A tryptophan, set in a helix among methionine, leucine and arginine side chains, marks the binding site on this target, a winged helix-turn-helix transcriptional regulator from Sphingomonadaceae.

Target sequence: MTAALPSQAVFDAIADPVRRDILAALTERPAGVEEIAARFPISRPAVSRHLKLLLRAGLVARRESGRNNIYRIETAPLEAVRTWMNDIWQGRLALLKRIAEGDS

The starting design is a 92-residue minibinder that meets the site mainly through its first two helices: SEEKKEEIEKKLRKIFKILKEFGGKYFKDDIEEMEELLLLMNKKGISLKEGFLFLEEFMKDAKIIAEALGIKPEEKINEIKEIMEEILKIEQ

All structures and outcomes here are computed predictions, not laboratory measurements. Each variant is made from and compared with the template, the best design so far, and its substitutions are carried forward only if it ranks better.

The first variant, I64D, replaces a helix 2 isoleucine that rests against the target's Ile14. It ranks worse. The aspartate only grazes target Arg20, and the likely cost is trading a hydrophobic contact for a poorly paired charge.

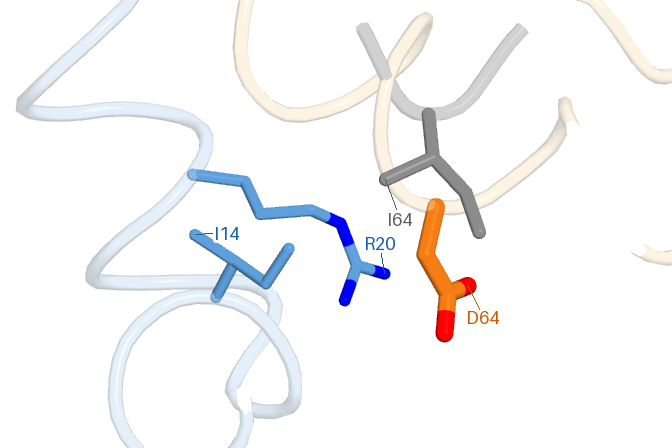
I64D, with the old side chain gray, the new one orange and target Ile14 and Arg20 blue. Dashes in these pictures mark polar contacts in a single prediction; the discussion ignores those that don't recur across predictions.

F54I changes a helix 2 phenylalanine lying among target Trp89, Arg92, Leu95, Leu96 and Ile99. The substitution is computed to be strongly unfavorable. Isoleucine reaches only Trp89 and Leu96, suggesting that hydrophobicity without the ring's breadth is insufficient here.

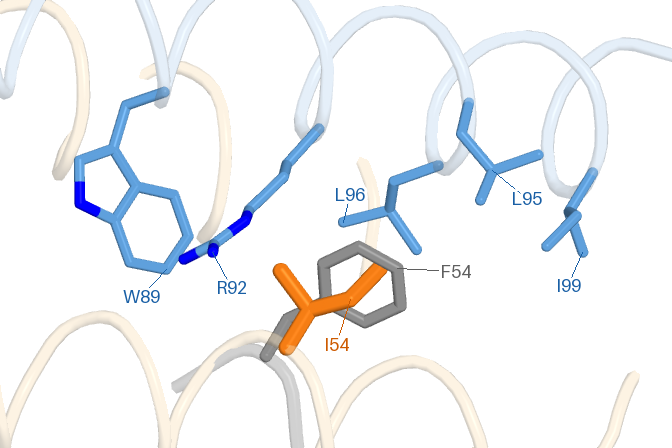
F54I among target Trp89, Arg92, Leu95, Leu96 and Ile99.

A68V enlarges a helix 2 alanine that touches target Leu78. The ranking is essentially unchanged. Valine also reaches target Arg20 and Leu23, but binder Leu69 loses contact with Leu78, perhaps offsetting the gain.

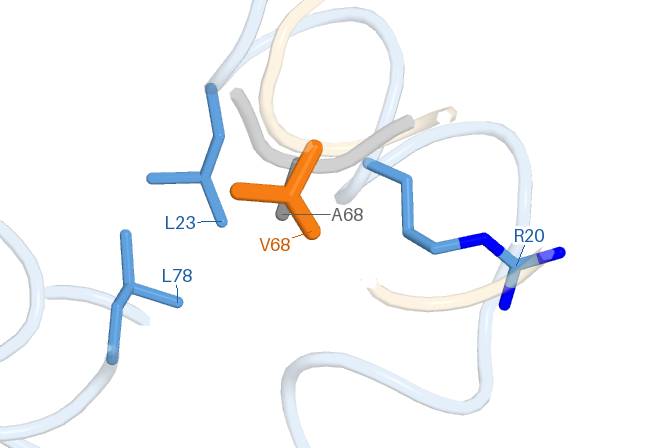
A68V beside target Arg20, Leu23 and Leu78.

In the binder loop after helix 1, I46R replaces an isoleucine lying against target Ala100. This variant ranks level with the template. Arginine hydrogen-bonds to the backbone of target Ile99 instead, apparently an even exchange.

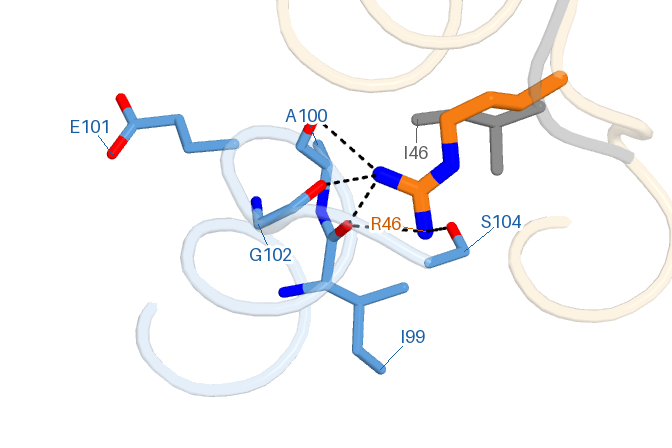
I46R near target Ile99, Ala100 and Glu101.

F54K puts lysine in place of the ring that spans the target from Trp89 to Ile99. It ranks far worse. Like isoleucine, lysine retains only Trp89 and Leu96, and new salt bridges elsewhere do not compensate. The shared result points to loss of the ring more than to charge.

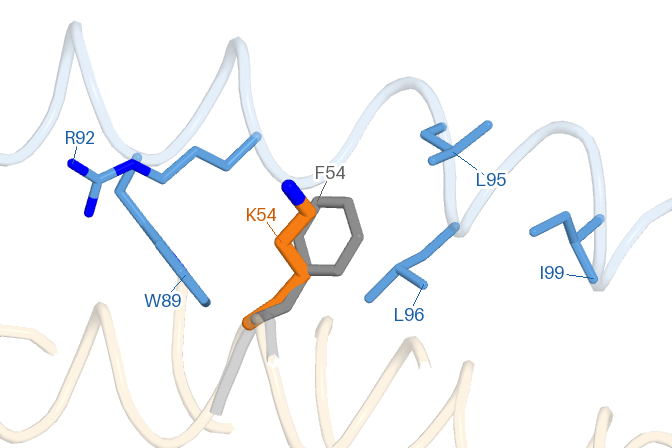
F54K with target Trp89, Arg92, Leu95, Leu96 and Ile99.

On helix 1, D30N neutralizes an aspartate that hydrogen-bonds to target Gln90 and touches Leu93. The change is computed to be favorable and enters the template. Asparagine lies against target Asn86 instead, and binder Tyr26 gains a backbone hydrogen bond with that residue. A neutral amide may settle against this helix more easily than a carboxylate.

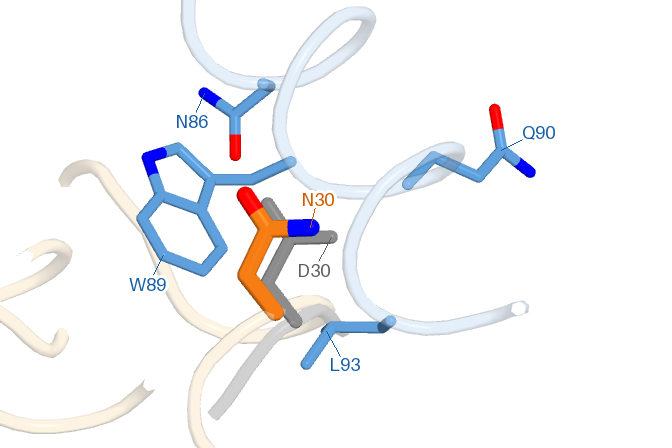
D30N beside target Asn86, Trp89, Gln90 and Leu93.

The next variant combines K28P, E57D and A68V. Binder Lys28 has no persistent target contact, while Glu57 and Ala68 touch target Trp89 and Leu78, respectively. The combination ranks worse. Asp57 keeps its contact and Val68 adds target Arg20 and Leu23, but binder Tyr26 loses its backbone hydrogen bonds with target Arg82 and Asn86. Proline may distort helix 1, although its effect is not isolated.

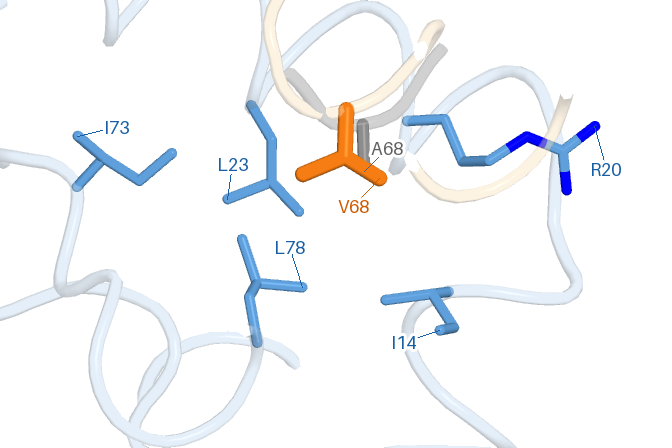
A68V with target Ile14, Arg20, Leu23, Ile73 and Leu78.

L69H replaces a helix 2 leucine in contact with target Leu78. The variant ranks better and becomes the template. Histidine still touches Leu78, while binder Ile64 and Ile65 gain contacts with target Met85 and Arg82, respectively. Helix 2 may sit more closely, but the histidine's own contact does not explain the gain.

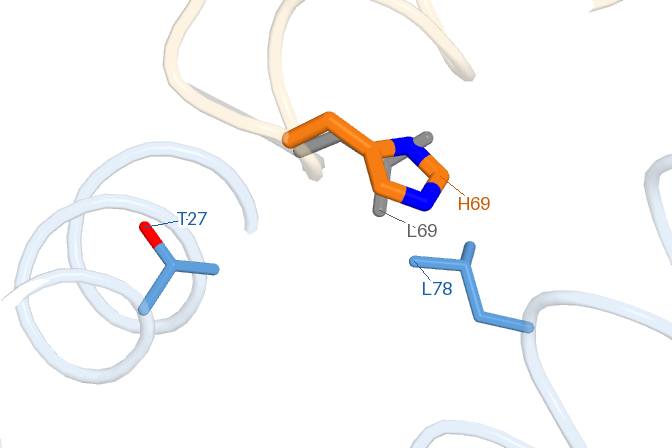
L69H near target Thr27 and Leu78.

L37T, I65M and A68V are then made together. In the template, Leu37 meets target Leu96, Lys97 and Ala100; Ile65 meets target Val81, Arg82 and Met85; and Ala68 meets target Leu78. The set is computed to be favorable, and all three are kept. Thr37 gives up Ala100, Met65 gives up Val81, and Val68 shifts to target Arg20 and Leu23. Binder Asn30 now hydrogen-bonds to the side chain and backbone of target Asn86 and touches Trp89. This polar fit may underlie the gain, which cannot be assigned to any single substitution.

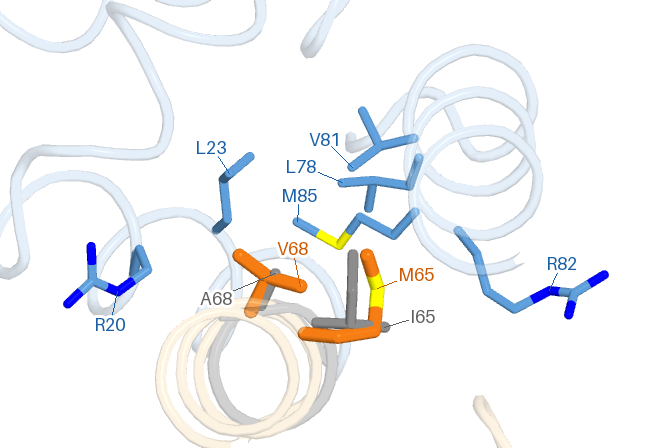
A68V and I65M with target Arg20, Leu23, Leu78, Val81, Arg82 and Met85.

E33K reverses the charge of a helix 1 glutamate that touches target Leu93 and forms a salt bridge with Lys97. The computed effect is neutral. Lysine keeps only the Leu93 contact, so the bridge probably contributes little.

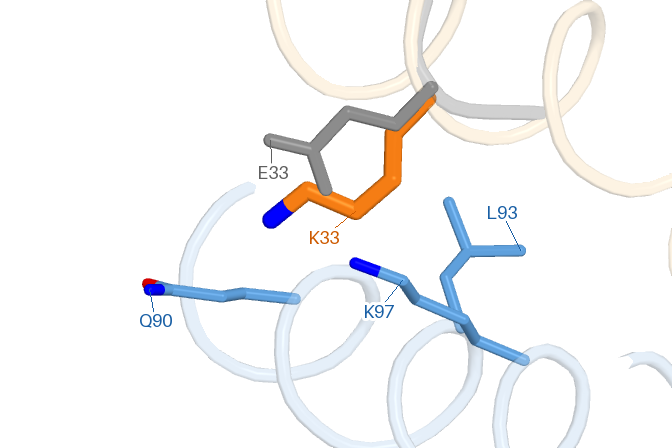
E33K beside target Gln90, Leu93 and Lys97.

E57D, now alone, shortens the binder glutamate next to target Trp89. It ranks about the same. Aspartate preserves both the charge and the contact, and the extra length seems dispensable.

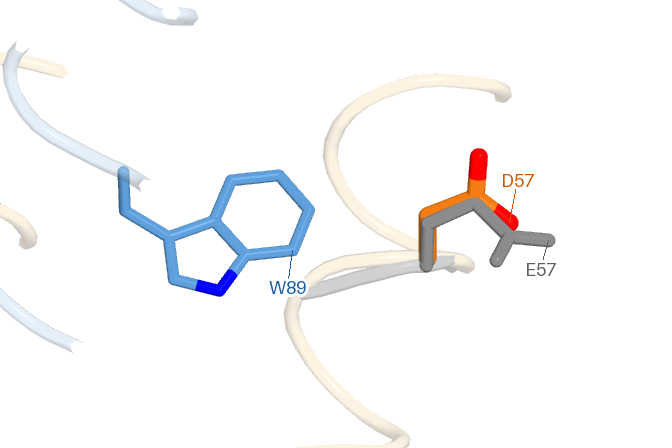
E57D next to target Trp89.

L40I alters a helix 1 leucine resting on target Ala100 and Glu101. The ranking holds steady. Isoleucine merely brushes Ala100, which suggests that little depends on this peripheral packing.

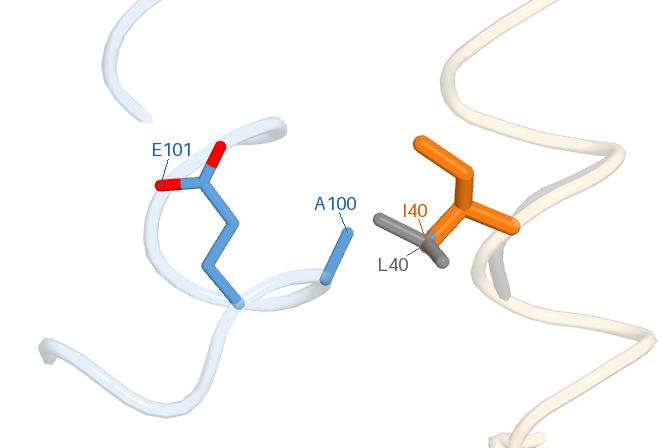
L40I near target Ala100 and Glu101.

F54V, E57F and D61W change three binder residues around target Trp89. Phe54 also contacts target Arg92, Leu93 and Leu96, Glu57 lies against the tryptophan, and Asp61 hydrogen-bonds to it while touching target Met85. Together they rank worse. Val54 retains Arg92 and Leu96, Phe57 meets target Ile88, and Trp61 reaches target Phe11, Val81, Trp84 and Met85. None of the three now touches Trp89, a plausible cause, though their effects cannot be separated.

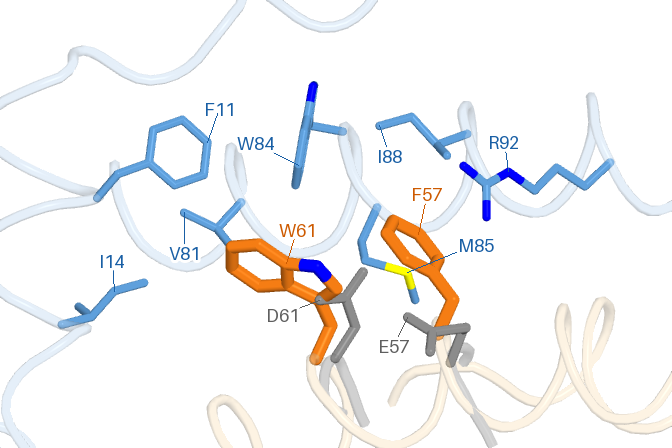
D61W and E57F with target Phe11, Val81, Trp84, Met85 and Ile88.

K72R exchanges a binder loop lysine that forms a salt bridge with target Asp21. The variant ranks neither better nor worse. Arginine makes the same bridge, so either positive side chain appears to serve.

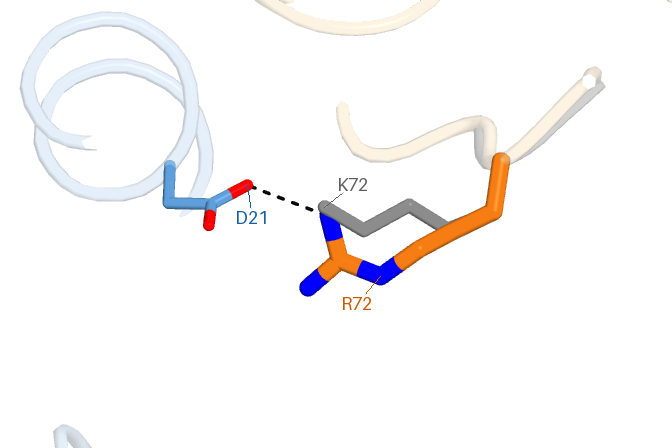
K72R beside target Asp21.

Y26F removes the hydroxyl from a helix 1 tyrosine that lies against target Arg82 and has backbone hydrogen bonds with Arg82 and Asn86. It is computed to be neutral. The Asn86 bond is lost, but phenylalanine keeps both interactions with Arg82, suggesting that the hydroxyl is optional.

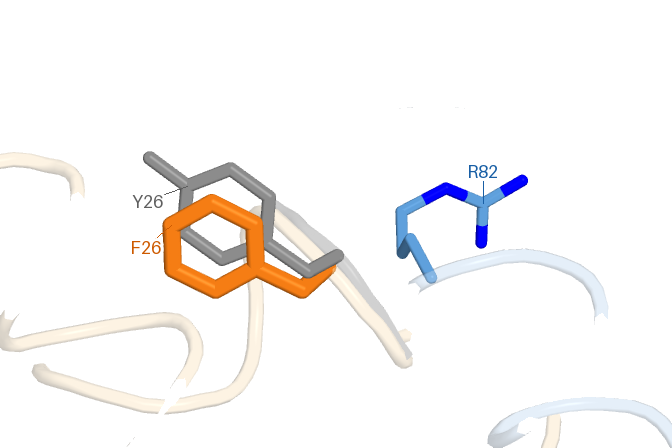
Y26F next to target Arg82.

D61E lengthens the binder aspartate that touches target Met85 and hydrogen-bonds to Trp89. The computed effect is unfavorable. Glutamate keeps both interactions and adds packing against Trp89, so the contacts do not explain the result. The longer chain may fit only with some strain.

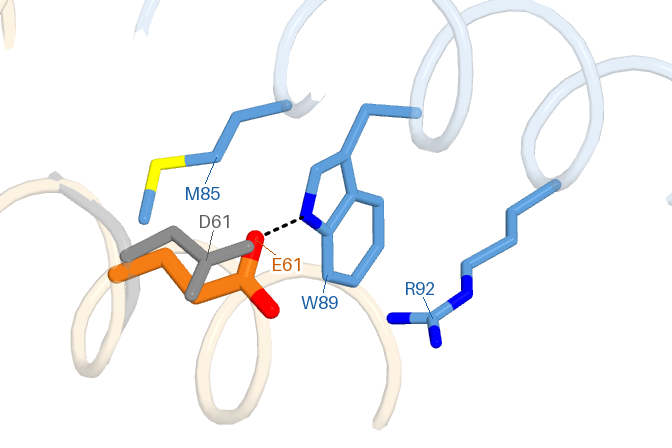
D61E with target Met85, Trp89 and Arg92.

E67F replaces a helix 2 glutamate that lies along target Arg20 and forms a salt bridge with it. This variant ranks far worse. Phenylalanine touches target Ile14, Arg20, Leu23, Ala24 and Leu78, but the bridge is gone, and binder Tyr26 and Asn30 lose hydrogen bonds to the target. The bulky ring may shift the whole binder while removing a useful charge pair.

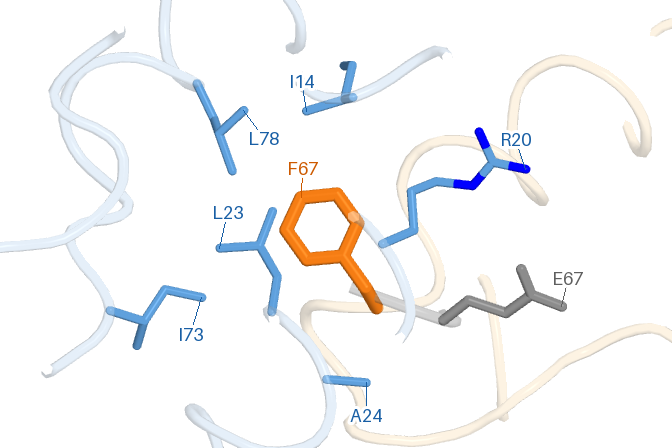
E67F among target Ile14, Arg20, Leu23, Ala24 and Leu78.

V68M extends the binder valine that contacts target Arg20 and Leu23. It ranks on a par with the template. Methionine adds target Ile14 and Leu78, but as with A68V alone, wider contact here seems to bring no advantage.

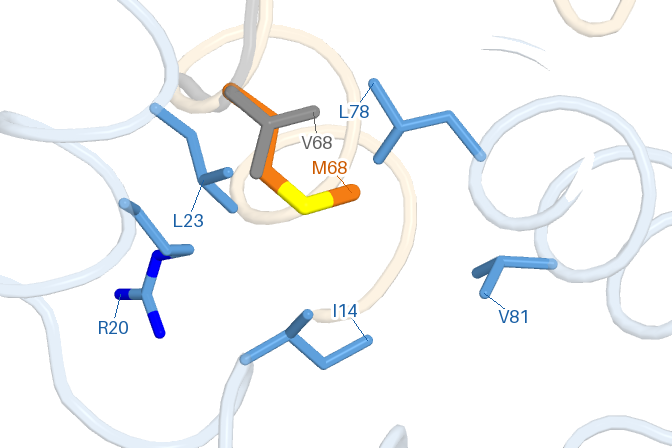
V68M with target Ile14, Arg20, Leu23, Leu78 and Val81.

The best design overall carries D30N, L37T, I65M, A68V and L69H. It ranks far better than the starting design, and its interface is predicted with confidence.

Final sequence: SEEKKEEIEKKLRKIFKILKEFGGKYFKDNIEEMEETLLLMNKKGISLKEGFLFLEEFMKDAKIMAEVHGIKPEEKINEIKEIMEEILKIEQ

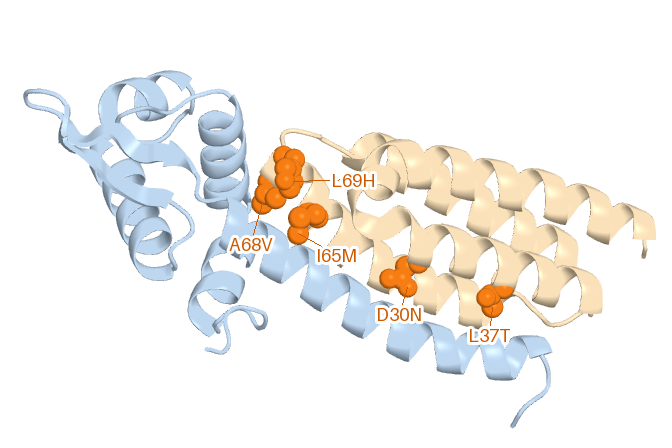
The final complex, with the target pale blue, the binder pale orange and side chains that differ from the start as orange spheres.

The predictions favor a binder that surrounds target Trp89 and covers the nonpolar surface running toward Leu96. On the binder, this means a broad aromatic ring at position 54 and a short aspartate at 61 to hydrogen-bond with the tryptophan. They also favor a neutral amide at 30 facing target Asn86, a hydrophobic residue at 64 against target Ile14, and glutamate at 67 paired with target Arg20. Histidine is preferred to leucine at 69, although it keeps no steady target contact in the final model, and binder Thr37, Met65 and Val68 are supported only as a group.

Binder positions 26, 33, 40, 46, 57, 68 and 72 tolerate the single substitutions tried. The predictions argue against removing the ring at 54, lengthening the acid at 61, placing an acid at 64, trading the salt bridge at 67 for bulk and, less certainly, putting proline in helix 1. Added contacts alone are a poor guide to a better ranking on this target.